The target is tubulin glycylase 3B (TTLL3B) from Drosophila melanogaster.

Target sequence: LEERMAFIEDYQQTQARSLLLYVREHQPAELISENGTIFSTTLDFALGKVKKMVRHAEHYSLDDARIKPPTPAEIVENQTFMVQSTDVLKSNAKFKVSEKVMAEYARLAGLYLDQIESLRPDYRWDGSRNLWILKPGYQSRGIGIVIRSSLDDILQWTSNNQNKKYIVQKYIERPLLIYRTKFDIRQYMLLTITDTKVSIWTYRDCYLRFSSQEFTMDDLRESIHLTNNSVQKRYKNKTNRDSRLPKNNMWSLDQFKNYLRIMGAPDGSWSKTYNGFKQNLVAVVMASLDETELLQNAFELYGCDFMLDEHYNPILIEINSTPDLSPSTEITARICPMVLKDCIRVVVDLPKNPTAAT

Starting nanobody, numbered sequentially along the chain: EVQLVESGGGLVQAGGSLRLFCAASGFTFDSHTMAWLRQAPGKRREWVAYITRYGSTDYADSVRDRFTISRDNAKNTVSLQMNSLKPEDTAIYFCAADTGWEVVYGESPSDYNYWGQGTQVTVSS

Predicted complex (target, then binder):
């Protein structure tokens, strides 16, 4: 119940950010009409919501106030906001304000979004559609994953499956695309425990996985949006798909590096992306380490999935504790066995053969 | 017995070129990632470049576009072509072989299995 109330609040906050992003991304004249049905109070509500989020992020965990149930007046205000903002975002409803007033709202929207995005950099990837991905906590490899936009649909869907544990995450609407196609990067991580000390390792090689169809937000099908190989192998590539994309929907790291060169990416872009992988993974592991019982001479292999933004910054999507290492393409047939062989080199050979040149 | 033996170092004028070589023996060369690192006087050892067993390469920003790493699996050698040398490239250059894994946190002393003794490169102004 408290988790349901917390999600509803997250959804409403995301709606406020989505509205402000929509306003920032459009010319003021595009957003208004003399016959508009949306009043400026909807924008005032969104700005207030985001301002409150900025204050909470700045005062991070110093005040342990629980989420309070809204008053009846707040419920009505929230409902009115949700209806009006949805009409703007999904039905292109127009504001009934002057162009000058709308331009000032756009300036304020940009200001408040810049503030919250400086405190929460991940928010810049959310987009304006308020999409959420629902993942079964008991399954992997993309099984049972759905994408939903309607709060009512999400709540109804989870109610229909109430005996099952689900993870509800904000969908990343603005990933980097290669030839208009969504991809992720599989990066392996190894944890080793030696003399009660934890070491974190990242594999120097990785691979990209592509969807079988061009990216669009107008269609939420898994063949477009779920880059897992177990999902994509069930689909044929569309005939209008860019011919430079691989038929087996995978690129090696060398192919990606060549792509970066062709596209004129700044020198060192891959090195910076890979450093971002390392930083993200260290942060996640260190946040989790207090809950880990240390066992002498233990190791754990993880499959980590990343997307990139338009500036090649990594976005960590998932860390899989039981990664599938079965060969499915020529690329996984090469990399997956070698990941295991190289684990043995770290765990067994390195302790027996300390590095020293004489 | 594992050995990595560097050669090709020496004294060179700024703007000049050198090619370093590393001969490997005593392990399965073609299944290891090979790397070059360097240590300038009074400084910590720093990574310069690596080349994977499949030929994929990467470089430190300070040497990108000036240095080229390559390998010859038939001869068990890795080389580093160094062009447009600068006085700040002065260092002892070490050949190393790693496990394919990079340590990114922890007290592991090295993410490389084997090391050479190094070869001196001096770039005069």
């Amino acid at each position: 119940l408290e988790e349901r109330m917390a999600f509803i609040e997250d959804y409403q906050q995301t709606q406020a950010r989505s509205l402000l992003l929509y306003v920032r991304e459009h010319q003021p004249a595009e957003l208004i009409s003399e016959n508009g049905t949306i009043f400026s109070t909807t924008l005032d509500f969104a700005l207030g919501k985001v301002k409150k989020m900025v204050r909470h992020a700045e005062h991070y965990s110093l005040d342990d106030a629980r989420i309070k149930p809204p008053t009846p007046a707040e419920i009505v205000e929230n409902q009115t906001f949700m209806v009006q903002s949805t009409d703007v975002l999904k039905s292109n409803a127009k504001f009934k304000v002057s162009e000058k007033v709308m331009a000032e709202y756009a300036r304020l929207a940009g200001l408040y979004l810049d503030q919250i995005e400086s405190l929460r950099p991940d928010y810049r990837w959310d987009g304006s559609r308020n999409l959420w991905i629902l993942k079964p906590g008991y399954q992997s490899r993309g099984i049972g994953i759905v994408i939903r936009s309607s709060l009512d649909d999400i709540l109804q869907w989870t109610s229909n499956n109430q005996n099952k544990k689900y993870i509800v995450q904000k969908y990343i609407e603005r990933p980097l695309l290669i030839y208009r196609t969504k991809f992720d990067i599989r990066q392996y991580m190894l944890l080793t425990i030696t003399d009660t000390k934890v070491s974190i390792w990242t594999y120097r090689d990785c691979y990209l996985r592509f969807s079988s169809q061009e990216f669009t937000m107008d269609d939420l099908r898994e063949s477009i949006h779920l880059t897992n190989n177990s999902v994509q192998k069930r689909y044929k590539n569309k005939t209008n798909r860019d011919s430079r994309l691989p038929k087996n929907n995978m690129w090696s790291l060398d192919q990606f590096k060549n792509y970066l060169r062709i596209m004129g990416a700044p020198d060192g872009s891959w090195s910076k992306t890979y450093n971002g992988f390392k930083q993200n993974l260290v942060a996640v592991v260190m946040a989790s380490l207090d809950e880990t019982e240390l066992l002498q001479n233990a190791f754990e292999l993880y499959g980590c999935d990343f997307m990139l933004d338009e500036h090649y910054n990594p976005i960590l999507i998932e860390i899989n504790s039981t990664p599938d290492l079965s060969p499915s393409t020529e690329i996984t047939a090469r990399i997956c066995p070698m990941v295991l062989k190289d684990c043995i080199r770290v765990v067994v050979d390195l302790p027996k053969n300390p590095t020293a040149a004489t | 017995e594992v050995q990595l033996v560097e050669s090709g170092g020496g004294l060179v004028q700024a703007g000049g070129s050198l090619r370093l070589f590393c001969a490997a023996s005593g392990f399965t060369f073609d299944s290891h990632t090979m790397a070059w690192l360097r240590q300038a006087p009074g400084k910590r050892r720093e990574w310069v470049a690596y080349i994977t067993r499949y030929g994929s390469t990467d470089y430190a920003d300070s040497v990108r576009d000036r240095f080229t790493i390559s390998r010859d699996n038939a001869k068990n050698t890795v080389s580093l072509q160094m062009n447009s040398l600068k006085p700040e490239d002065t260092a002892i250059y070490f050949c190393a072989a790693d496990t394919g894994w990079e340590v990114v946190y922890g007290e592991s002393p090295s993410d490389y299995n084997y090391w050479g003794q190094g070869t001196q490169v001096t770039v005069s102004s």

Every structure and binding outcome here is predicted, and none has been measured.

The first candidate makes two swaps in the binder, H32Y in CDR1 and G106Y in CDR3. H32 only grazes the target's R345, as G106 does V198 and S199. The takeaway for this pair is that predicted binding deteriorates. Y32 now rests against R345, while Y106 adds bulk without gaining contact. Losing a flexible glycine may strain the loop, though the swaps are not tested separately.

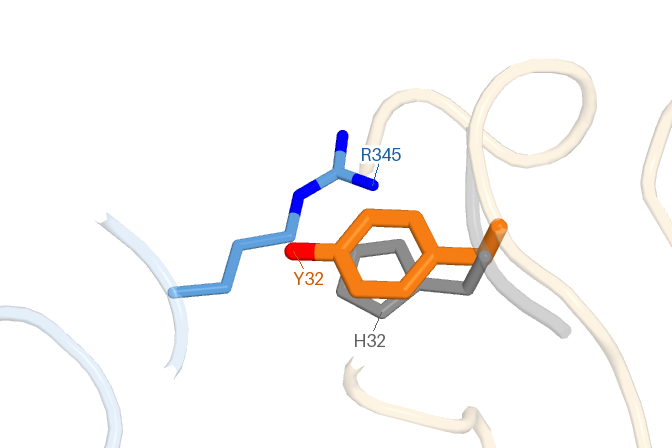
H32Y beside R345, with the old side chain in gray, the new one in orange and the target in blue. The close-ups each come from a single predicted structure, whose polar contacts are dashed; the text follows the consensus of the predictions, so the two can differ.

Next come R53K in CDR2 and N113F in CDR3. R53 lies against the target's M338 and forms a salt bridge with D342, while N113 brushes R345 and L350. The swaps leave the nanobody about as good a binder in the model, and neither is kept. F113 settles onto R345, V346 and L350, but the pose shifts, and K53 ends up near the positive R204 without its salt bridge. Gain and loss may cancel.

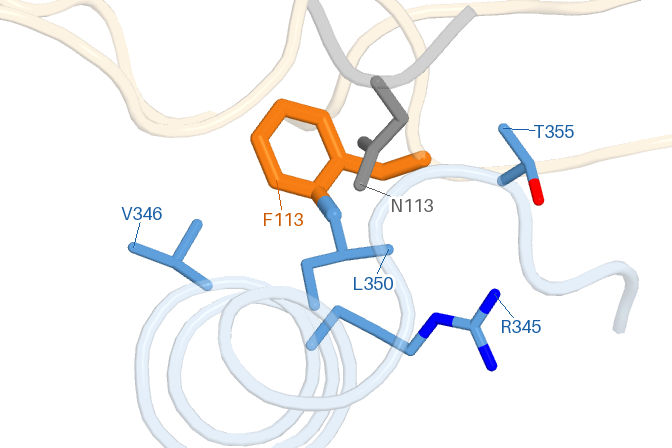
N113F with target residues R345, V346, L350 and T355.

H32Y returns with Y54R in CDR2, where the old tyrosine leans on the target's R334. This variant is expected to gain affinity, and it becomes the incumbent, the design that later swaps build on. Y32 again covers R345, and R54 stays against R334 despite their like charges. An aromatic ring against arginine is a plausible source of the gain, but the credit belongs to the pair.

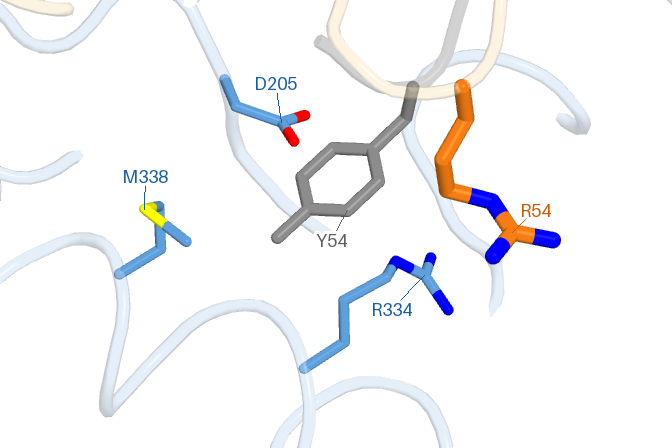
Y54R with target residues D205, R334 and M338.

The next candidate combines T33H in CDR1 with V103L in CDR3. T33 has no steady partner, and V103 sits on the target's W201. Set against the incumbent, it is a roughly equivalent binder by prediction and is dropped. H33 just reaches D342 and L103 adds S199, while the binder's S56 loses its hydrogen bond to D254. These look like small trades.

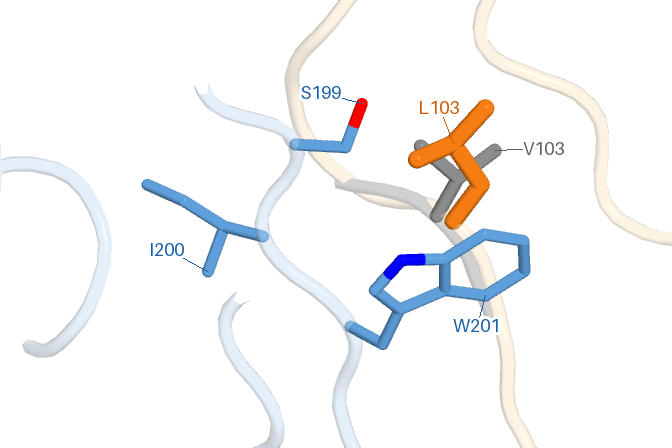
V103L with target residues S199, I200 and W201.

R54Y and S56N both alter CDR2, where R54 contacts the target's R334 and S56 hydrogen-bonds to D254. Here the takeaway is that computed binding holds steady, so the incumbent stays. Y54 keeps R334, and N56 fits against L253, D254 and K257, hydrogen-bonding to the lysine. The binder's R53, however, lets go of M338 and D342, which may offset that.

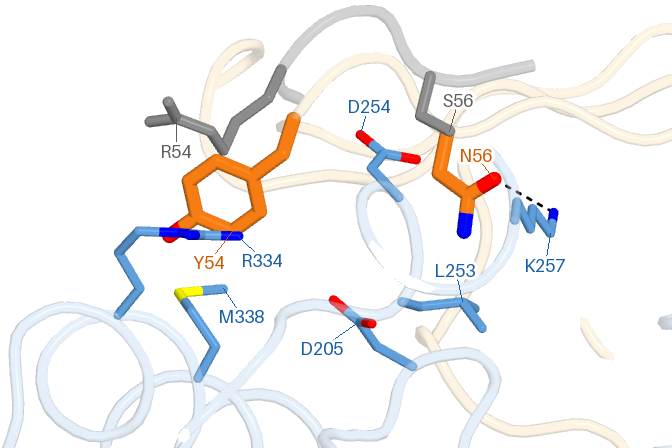
R54Y and S56N with target residues D205, L253, D254, K257, R334 and M338.

Y114H is tried alone, at the end of CDR3, where the tyrosine makes no lasting target contact. It leaves predicted binding about equally good and is not retained. H114 merely skims the target's N353, so in this design neither ring seems to contribute much.

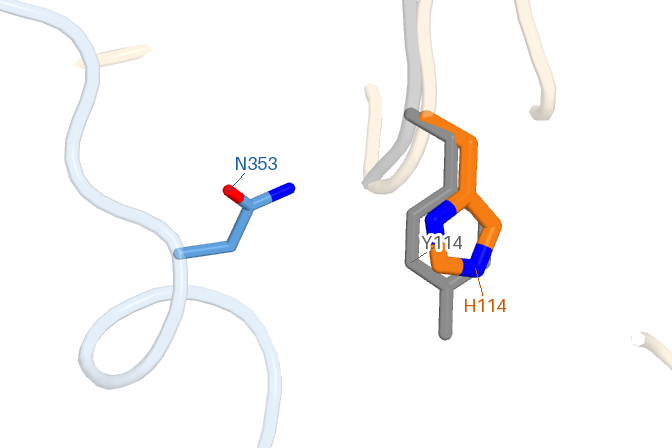
Y114H with target residue N353.

Now R54Q is paired with W101Y in CDR3. R54 lies on the target's R334, and W101 fills a largely hydrophobic pocket whose lining includes Y188, M189, L190, W201, Y203, L301 and V346. The variant is predicted to lose affinity. Q54 touches R334 and M338. Y101 hydrogen-bonds to the backbone of V339 but no longer reaches Y188, M189, T202 or L301. The likeliest explanation is that the smaller ring underfills the pocket.

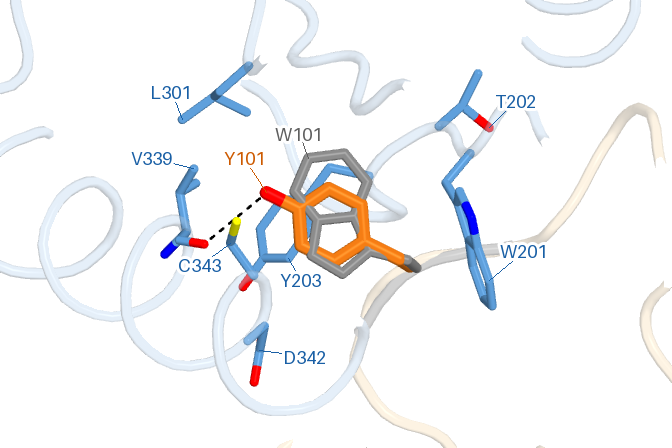
W101Y with target residues W201, T202, Y203, L301, V339, D342 and C343.

Another candidate joins T33H to R54Y, with T33 still unpartnered and R54 still on the target's R334. Against the incumbent it is modelled as a slightly stronger binder, and both swaps carry forward. H33 now hydrogen-bonds to D342 and presses on M338, while Y54 spans R334 and M338. Together they probably fit this helix better and relieve the repulsion between two arginines.

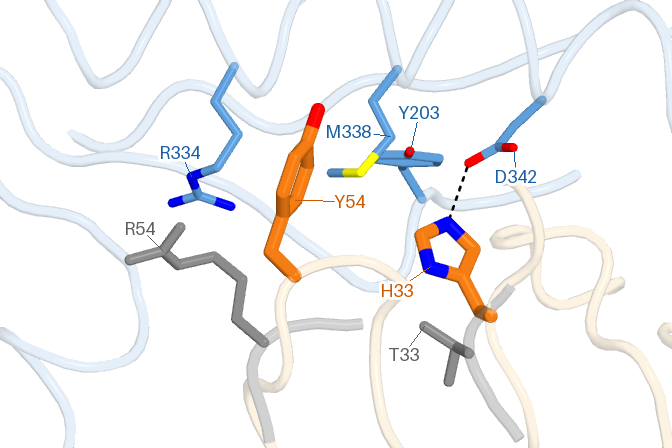
R54Y and T33H with target residues Y203, R334, M338 and D342.

Y54Q then comes with Y105T in CDR3. Y54 covers the target's R334 and M338, while Y105 pairs backbone to backbone with I200 and contacts I200, V282 and M286. The upshot is that predicted binding improves slightly, making this the new incumbent. Q54 retains only M338, and T105 keeps the tyrosine's packing partners and a hydrogen bond to the I200 backbone. Neither site appears to need a ring, but the contacts do not explain the gain.

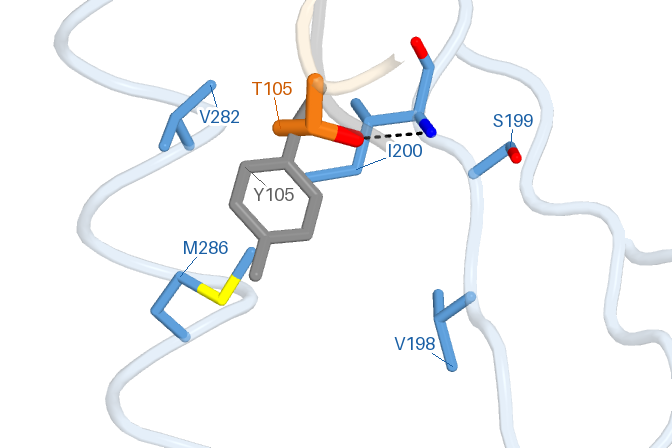
Y105T with target residues V198, S199, I200, V282 and M286.

H33T and V103L follow, replacing the histidine on the target's M338 and D342 and the valine on W201. They leave the nanobody a weaker binder in the prediction. The pose shifts, and T33 gives up both partners for a faint touch on R204, while L103 again adds S199. Since leucine was tolerated in an earlier pair, losing the histidine is the more probable cause.

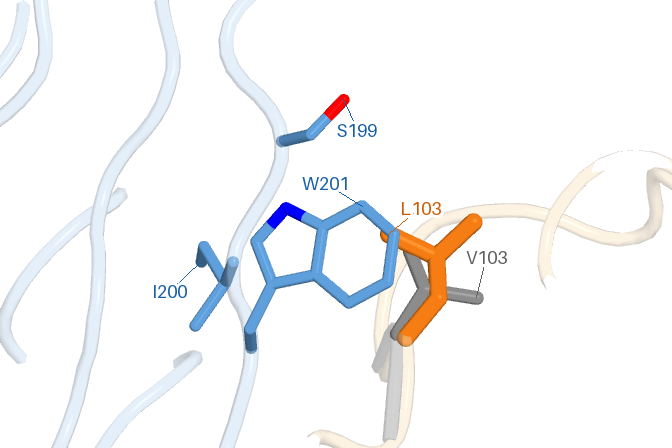
V103L with target residues S199, I200 and W201.

The next swaps are Q54Y and Y114H. Q54 touches the target's M338, and in this incumbent Y114 lies against L350 and T355 and hydrogen-bonds to the N353 backbone. The variant is expected to lose a great deal of affinity. Y54 regains R334, but H114 holds on to nothing. Position 114 probably matters now because its tyrosine has contacts to lose, which it lacked when the same swap was neutral.

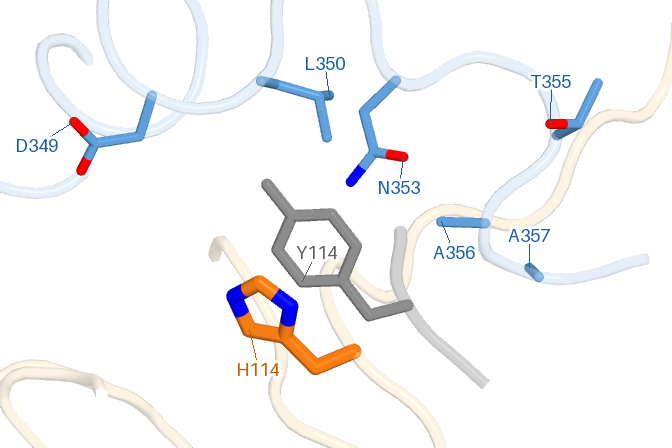
Y114H with target residues D349, L350, N353, T355, A356 and A357.

V103L is also combined with T105Y. V103 rests on the target's W201, and T105 on I200, V282 and M286. Compared with the incumbent, this candidate is computed to be an equivalent binder and is set aside. Both new side chains keep the same partners, suggesting that there is room for bulk here but little reward for it.

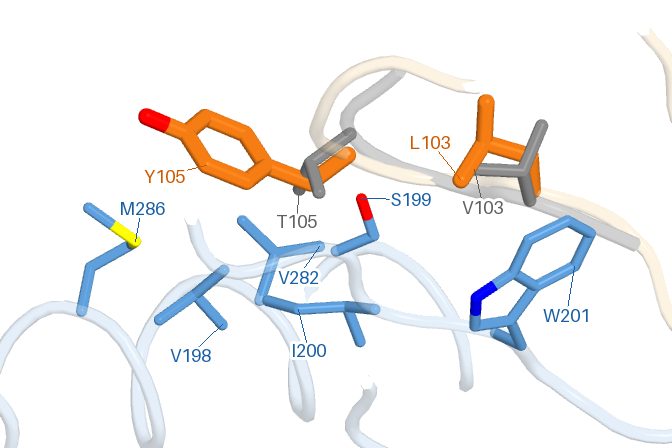
T105Y and V103L with target residues V198, S199, I200, W201, V282 and M286.

Y32N in CDR1 comes with D98E in CDR3. Y32 lies along the target's R345, and D98 sits against R204 in a salt bridge. The takeaway is that modelled binding deteriorates sharply. The pose moves, N32 leaves R345 and hardly reaches R204, and the binder's H33 comes off M338. E98 keeps the salt bridge without the close packing. Either the missing ring or the longer acid could upset the fit.

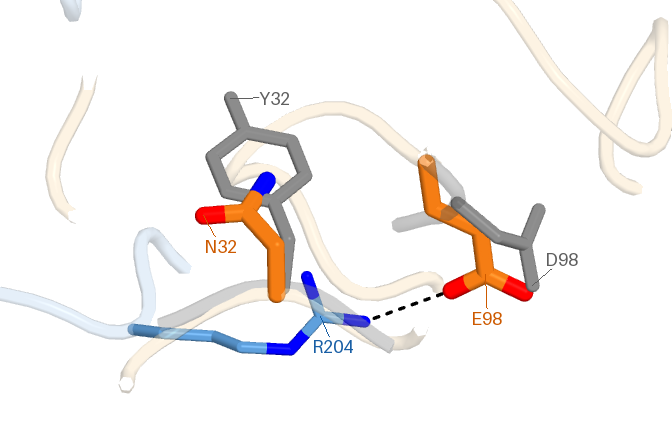
Y32N and D98E with target residue R204, the old binder laid onto the new pose.

Q54Y is then paired with V103L, at the positions touching the target's M338 and W201 respectively. The swaps leave an equally good binder by prediction, and the incumbent stands. Y54 adds R334 and L103 stays on W201, while the binder's T105 slips off V282 and M286, perhaps an even exchange. Because Q54Y is tolerated here, Y114H looks more responsible for the large loss when those two came together.

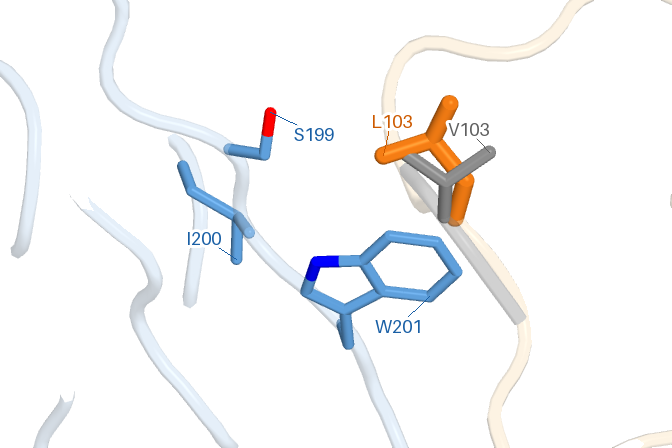
V103L with target residues S199, I200 and W201.

The best design overall carries H32Y, T33H, Y54Q and Y105T. It is predicted to bind far better than the starting nanobody, with moderate confidence in the modelled interface.

Final sequence: EVQLVESGGGLVQAGGSLRLFCAASGFTFDSYHMAWLRQAPGKRREWVAYITRQGSTDYADSVRDRFTISRDNAKNTVSLQMNSLKPEDTAIYFCAADTGWEVVTGESPSDYNYWGQGTQVTVSS

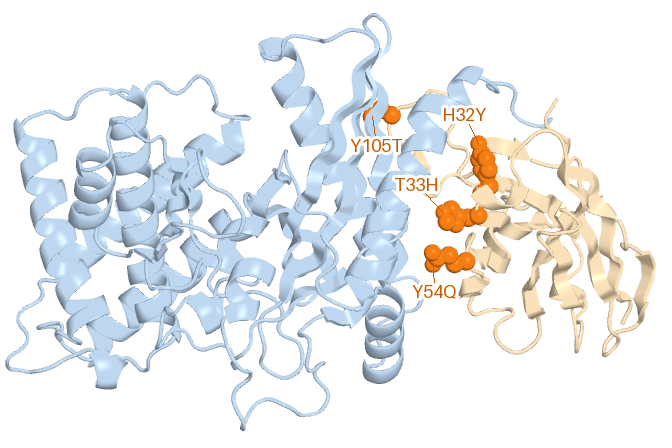
The whole final complex, with the target in pale blue, the binder in pale orange and the side chains that differ from the start as orange spheres.

The predictions favor a binder anchored by CDR3, with tryptophan at 101 filling the hydrophobic pocket and the backbone of G100, E102 and V104 pairing with the target's R204, T202 and I200. Acidic side chains complement the nearby positive charges: binder D98 meets R204, E102 meets R204 and K278, and E107 meets K197. Around that anchor, the models favor tyrosine at 32 against the target's R345, histidine at 33 on M338 and D342, arginine at 53 bridging to D342, and tyrosine at 114 against L350 and T355.

Binder positions 54, 103 and 105 are more forgiving, and glutamine, valine and threonine respectively suffice. The changes to avoid, as far as paired swaps can tell, are shrinking W101, removing the rings at 32, 33 or 114 once they engage the target, lengthening D98 and putting bulk in place of G106.